# Shaping a minibinder for a xylose operon repressor

How does a small helical protein hold on to a surface that is part oily and part charged? This site on the D-xylose utilization operon transcriptional repressor from Actinomycetes mixes tryptophan, leucine and isoleucine with acidic and basic side chains. Covering nonpolar groups is generally favorable, but taking water away from a charge is costly unless a partner replaces it.

Target sequence: MTKSVEPLATAAPLPSSRRHQIADWLREQIVKGALPPGSQLKQDVLAAHLGASPGPVREALRQLESEGLVHHIPNRGAFVATVSAEELLGVLLPVRLAIEQFAVEAACADPAVLAELERLVALMDRAAGDDDLEQLNDLDVLFHETIVKSARSEHAMQLWASVQPRIRMQIYRLAKRHESPFAIPDEHRALLEAIRAGGPDGRRSALDTHIVASARELLAVAEPE

Starting binder, 63 residues: MTLEELEAAVAEVQKTKDKKEVRRLLREADKLHAEMLETGSKDHAKFHKLFQLWNILRALKNQ

The two are predicted to dock like this:
Amino acid sequence: MTKSVEPLATAAPLPSSRRHQIADWLREQIVKGALPPGSQLKQDVLAAHLGASPGPVREALRQLESEGLVHHIPNRGAFVATVSAEELLGVLLPVRLAIEQFAVEAACADPAVLAELERLVALMDRAAGDDDLEQLNDLDVLFHETIVKSARSEHAMQLWASVQPRIRMQIYRLAKRHESPFAIPDEHRALLEAIRAGGPDGRRSALDTHIVASARELLAVAEPE
Amino acid sequence: MTLEELEAAVAEVQKTKDKKEVRRLLREADKLHAEMLETGSKDHAKFHKLFQLWNILRALKNQ
């Protein structure tokens, strides 16, 4: 049997709107805490609530699992991922910090990367002016991802992909307690200035402050709750 | 805000495309969803309508 054409069994996704709409919605609910850590995500309940068939719901949950926001337990189903403050401060943020500290030396040596980081901060200013927290969060991720990608290290990117979504879920929930949306672009502008003008020790210190100290302060505010 | 009030406001903002109002209504939709979850609502039709309205607002925000 010889075929000169592509197999007809391609499972190309349907137009992306339904599956992506479900994943986007669930991500928002998880990040904002309406679906709290550890809660079960029952596929049939979600399908009924969202007016969707089971297929798109399964695919959305699989996408969120690949992002680390959902954890699938065999024979038990899907659950919102959990991260304790101890794990965030003791494991996830130190790993993120190490990855970014490794990559920032390549980033600071590349004018195109520095220009892109500057452009992202300008976009953050506009999103802050629009009070667009979701866009600010997306730009925050992209800023740090741009630094990590500049190292051109497959291992750094793999580790980044494995930790960033869980960190984002926790930080985003806590960051809603900021008094001003302009704190985000201001913090990133200060970080970029330190990356550009500092020596290696200055860049490492600025990343530590940006990544770890800020999260520690946000967690301290949340503890009395 | 009730679901019915949100639906009417969404219909209006689809005409005006006022992004400030879109963002406000997204916050209202999130509040309503949290309330429905907190009270343990099992009204699938209301959840489905809210999801539809949320997607309309999200699409307008991203234009």

All structures and binding effects here come from computation, not measurement. Each mutant is built on the template, meaning the best design so far, and compared with it. Swaps always refer to binder residues.

(1) Arg58Phe replaces a helix 3 arginine that has no steady contact with the target. Under this swap, predicted affinity goes down sharply. No reliable bound arrangement emerges, and the old contacts do not explain why.

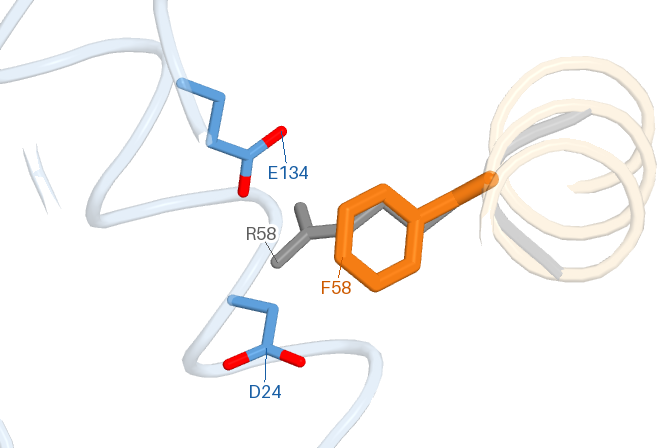
Arg58Phe overlaid on the template's pose, with the old side chain gray, the new one orange, and target Asp24 and Glu134 blue. These views use one predicted model apiece and draw its polar contacts as dashes; the text follows the consensus of the predictions, so the two can differ.

(2) Glu12Lys reverses a charge on helix 1, at a position with no lasting target contact. The predicted outcome is a gain in binding, and this mutant becomes the template. Lys12 finds no partner either, so any benefit may be indirect, perhaps through long-range attraction to the site's acidic residues.

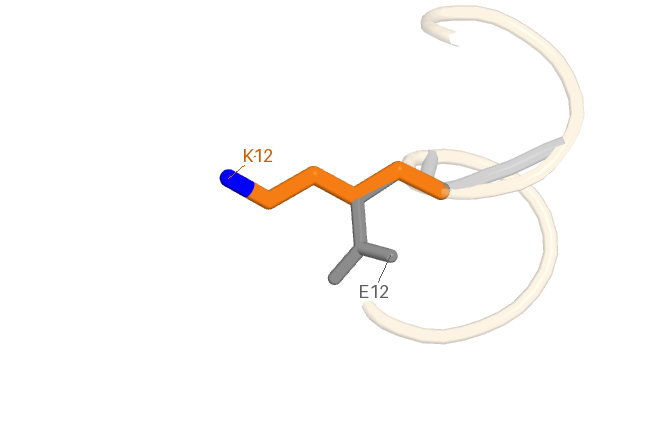
Glu12Lys, with the old binder overlaid on the new pose and no target residue near enough to draw.

(3) Arg58Gln removes a charge that, in the new template, rests against target Glu28 and forms a salt bridge with it. The glutamine form is predicted to perform far worse than the template. It cannot be placed with confidence. The lost bridge may contribute, although replacing Arg58 was also costly before that bridge appeared.

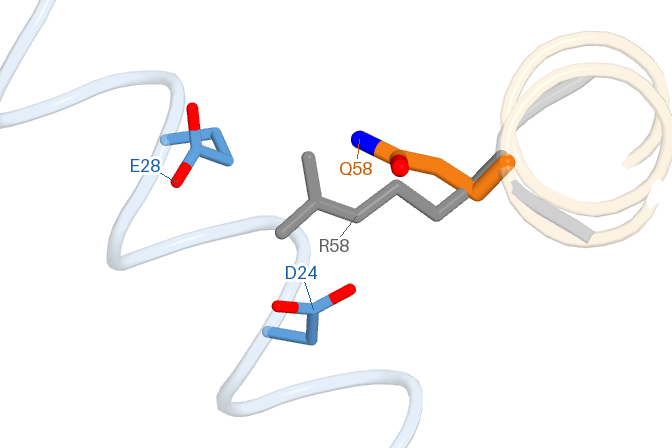
Arg58Gln overlaid on the template's pose, beside target Asp24 and Glu28.

(4) Arg27Lys alters a helix 2 residue that pairs with target Asp132 and lies against Glu134. With this swap applied, modelled binding is greatly reduced. Lysine keeps the salt bridge but loses the Glu134 contact, and binder Asp30 loses its hydrogen bond to target Gln29. Arginine's reach and broad, flat tip seem to matter beyond its charge.

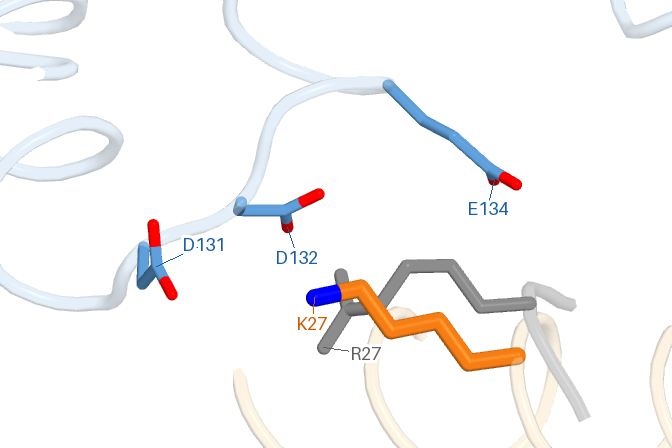
Arg27Lys beside target Asp131, Asp132 and Glu134.

(5) Arg27Tyr puts an aromatic ring at the same spot by target Asp132 and Glu134. Expected affinity is much lower than the template's. No convincing complex forms in the model, plausibly because tyrosine cannot supply the salt bridge.

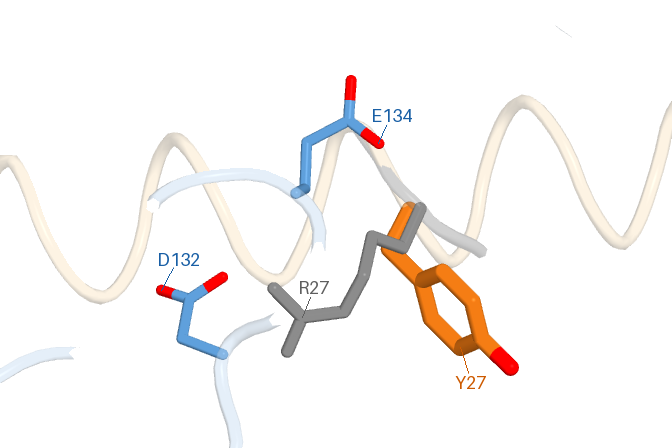
Arg27Tyr beside target Asp132 and Glu134.

(6) His44Tyr enlarges a helix 3 ring that touches target Ala48 and His49. Under this swap, computed affinity goes down. Tyrosine keeps both contacts, but binder Asp30 and His33 lose their hydrogen bonds to target Gln29, suggesting that the larger ring shifts how the binder sits.

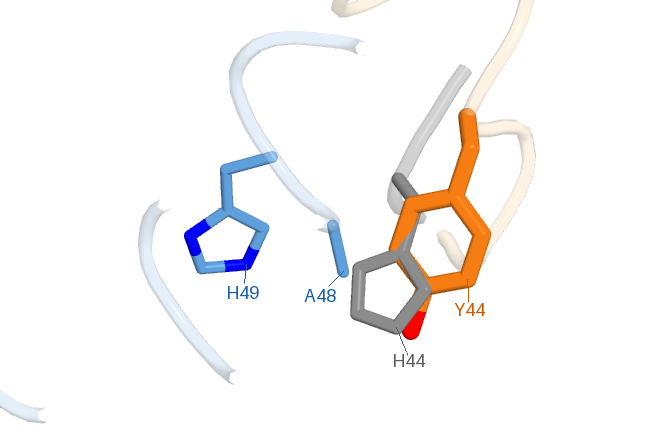
His44Tyr beside target Ala48 and His49.

(7) Arg23Asp reverses the charge of a helix 2 residue that bridges to target Asp132 and leans on Gln135. The predicted outcome is a large loss of binding. The model finds no dependable fit, probably because an attraction to Asp132 has become a repulsion.

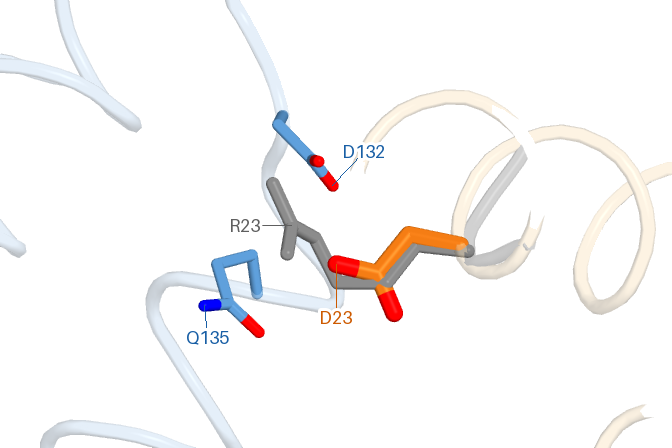
Arg23Asp overlaid on the template's pose, beside target Asp132 and Gln135.

(8) Lys20Thr + Ala34Leu + Phe51Tyr spans helices 2 and 3. Binder Lys20 pairs with target Asp130, binder Ala34 meets the target's own Ala34, and binder Phe51 nestles among target Gln21, Ile22, Trp25 and Leu50. This form is predicted to perform far worse than the template. Its placement is uncertain. A lost salt bridge, crowding by leucine or a buried hydroxyl could each be responsible.

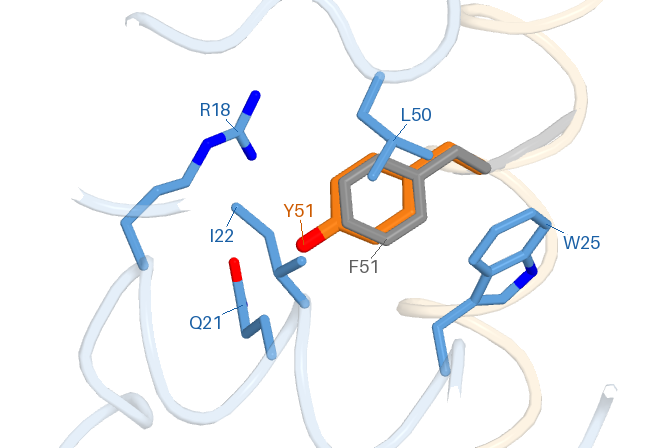
Phe51Tyr overlaid on the template's pose, among target Arg18, Gln21, Ile22, Trp25 and Leu50.

(9) Lys61Arg changes a helix 3 lysine that pairs with target Asp138 while sitting near the like charge of target Lys32. With arginine in place, predicted binding is strongly reduced. Arg61 pairs with target Glu28 instead, while binder Arg58 loses its packing against Glu28 and binder His44 leaves target His49. The change of partner may unsettle the whole helix.

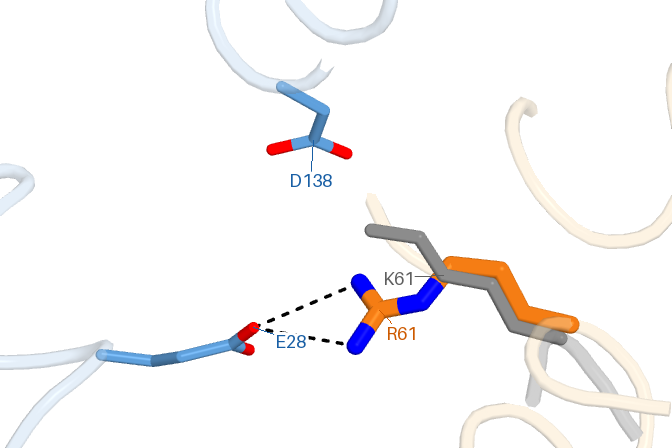
Lys61Arg beside target Glu28 and Asp138.

(10) Phe47Gln trades a helix 3 ring lying against target His49 for a polar amide. Computed affinity is far lower than the template's. No trustworthy binding mode remains, which suggests that this patch needs a broad nonpolar face.

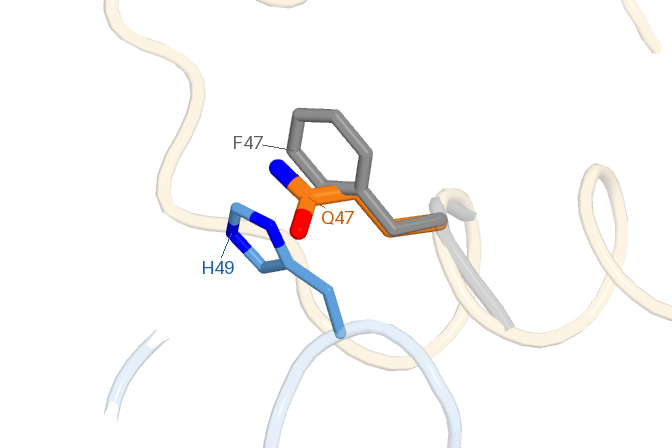
Phe47Gln overlaid on the template's pose, beside target His49.

(11) Lys61Tyr puts a neutral ring in place of the lysine paired with target Asp138. Under this swap, predicted affinity falls steeply. The binder has no well-defined position. Both replacements at 61 give up the Asp138 bridge, a likely shared cause.

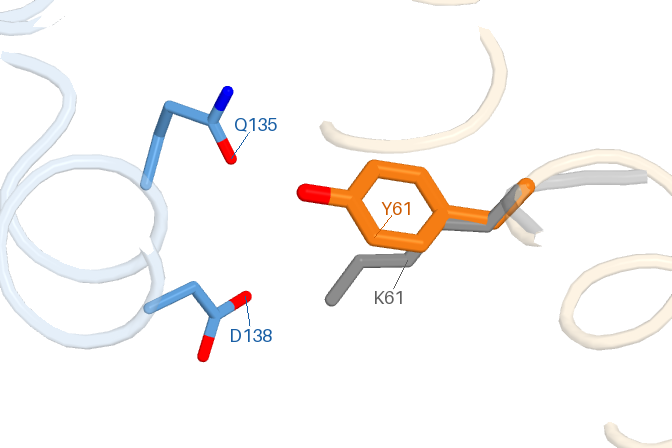
Lys61Tyr overlaid on the template's pose, beside target Gln135 and Asp138.

(12) His33Gln replaces a helix 2 ring that touches target Trp25, Gln29 and Leu35 and hydrogen-bonds to Gln29. The modelled outcome is a gain in binding, and the swap joins Glu12Lys in the template. Gln33 rests against Trp25 and hydrogen-bonds to it. Binder Leu37 now reaches target Leu35, binder Phe47 reaches Trp25, and binder Ser41 gains a backbone hydrogen bond with target His49. This apparently closer fit may outweigh the loss of binder Asp30's bond to Gln29.

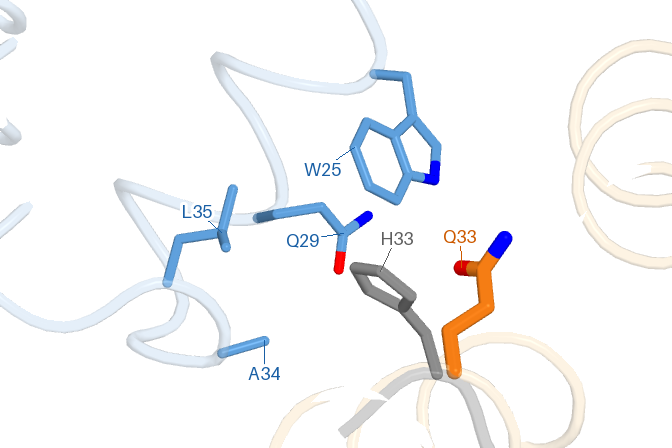
His33Gln beside target Trp25, Gln29, Ala34 and Leu35.

(13) Arg23Lys keeps the positive charge at the position touching target Asp132 and Gln135. The lysine form is expected to perform worse than the template. The Asp132 bridge survives, but the Gln135 contact goes, as do the bridges from binder Lys20 to target Asp130 and binder Arg58 to target Asp24. As at position 27, charge alone seems insufficient.

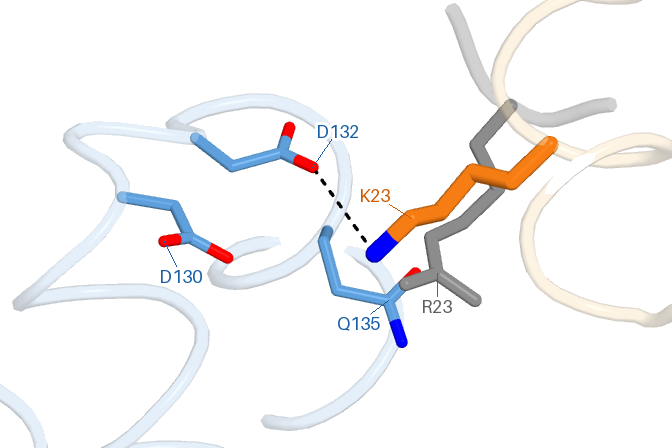
Arg23Lys beside target Asp130, Asp132 and Gln135.

(14) Arg27Gln + Phe47Arg + Asn55Ser changes three contacting residues. Arg27 pairs with target Asp132, Phe47 covers target Trp25, His49 and Leu50, and Asn55 touches target Gln21. With these swaps applied, computed binding is greatly reduced. No credible complex emerges. That fits the earlier sensitivity of positions 27 and 47, though the effects cannot be separated.

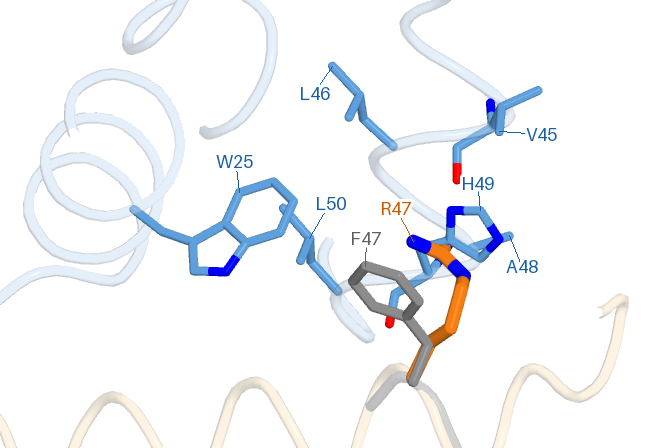
Phe47Arg overlaid on the template's pose, among target Trp25, Val45, Leu46, Ala48, His49 and Leu50.

(15) Leu32Met + Lys42Asp + Arg58Phe changes two residues without steady target contacts, in helix 2 and a loop, plus the arginine now bridging target Asp24 and Glu28. Predicted affinity is higher than the template's, and all three swaps are carried forward. Phe58 lies against both acids, presumably along their carbon stems, while Met32 and Asp42 make no lasting contact. Binder Asp30 regains its bond to target Gln29, although binder Leu37 leaves target Leu35 and binder Lys61 nears the positive target residues Lys32 and Arg168. Arg58Phe alone fared badly in the starting design, so its effect seems to depend on the companion swaps, the earlier ones, or both.

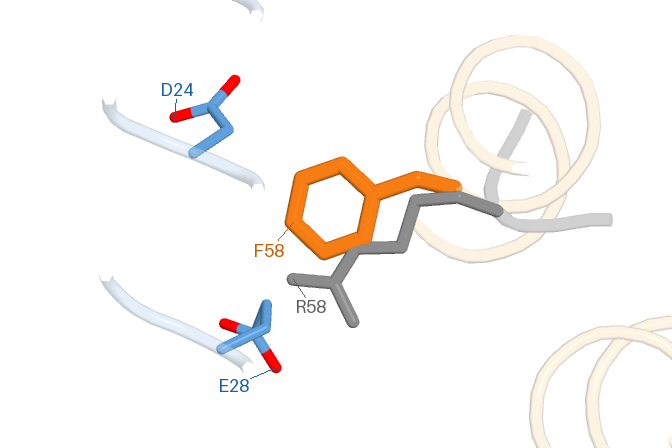
Arg58Phe beside target Asp24 and Glu28.

(16) Arg23Val + Phe47Tyr + Ala59Gly alters the arginine at target Asp132 and Gln135, the ring over target Trp25, His49 and Leu50, and a helix 3 alanine touching target Pro13. Under these swaps, predicted affinity drops heavily. The model cannot seat the binder reliably. The missing charge, the added hydroxyl and glycine's tendency to loosen helices are all possible causes.

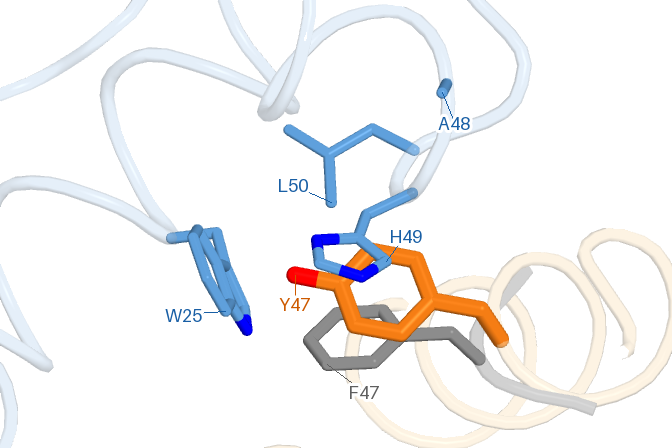
Phe47Tyr overlaid on the template's pose, among target Trp25, Ala48, His49 and Leu50.

The best design overall is mutant 15, which carries Glu12Lys + Leu32Met + His33Gln + Lys42Asp + Arg58Phe. Its interface is modelled with confidence, and it is predicted to bind far better than the starting design.

Final binder: MTLEELEAAVAKVQKTKDKKEVRRLLREADKMQAEMLETGSDDHAKFHKLFQLWNILFALKNQ

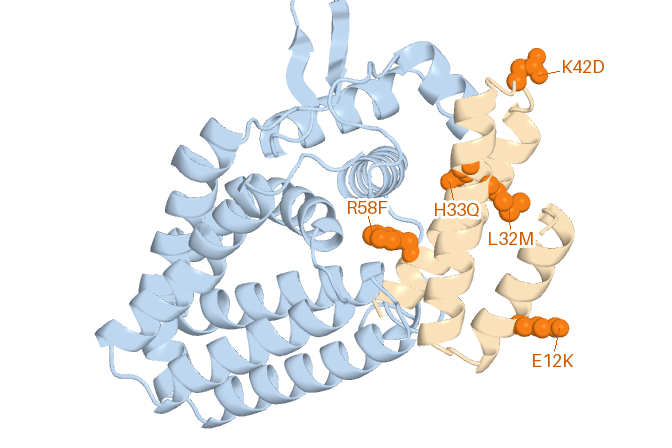
The final complex, with the target pale blue, the binder pale orange and side chains that differ from the start as orange spheres.

For this target, the predictions favor an aromatic face on helix 3. Binder Phe47, Phe51 and Trp54 gather around target Trp25, while binder His44 and His48 meet the target stretch from Ala48 to Gly51. On helix 2, glutamine at 33 is preferred to histidine and gives Trp25 a hydrogen-bond partner. Phenylalanine at 58 is supported only alongside the other retained swaps, and the roles of His48 and Trp54 rest on modelled contacts alone.

Around that core, the predictions favor specific positive side chains: arginines at 23 and 27 for target Asp132, lysine at 61 for target Asp138 and, less directly tested, lysine at 20 for target Asp130. They argue against a polar side chain at 47, tyrosine at 44, and treating lysine and arginine as interchangeable at 23, 27 or 61.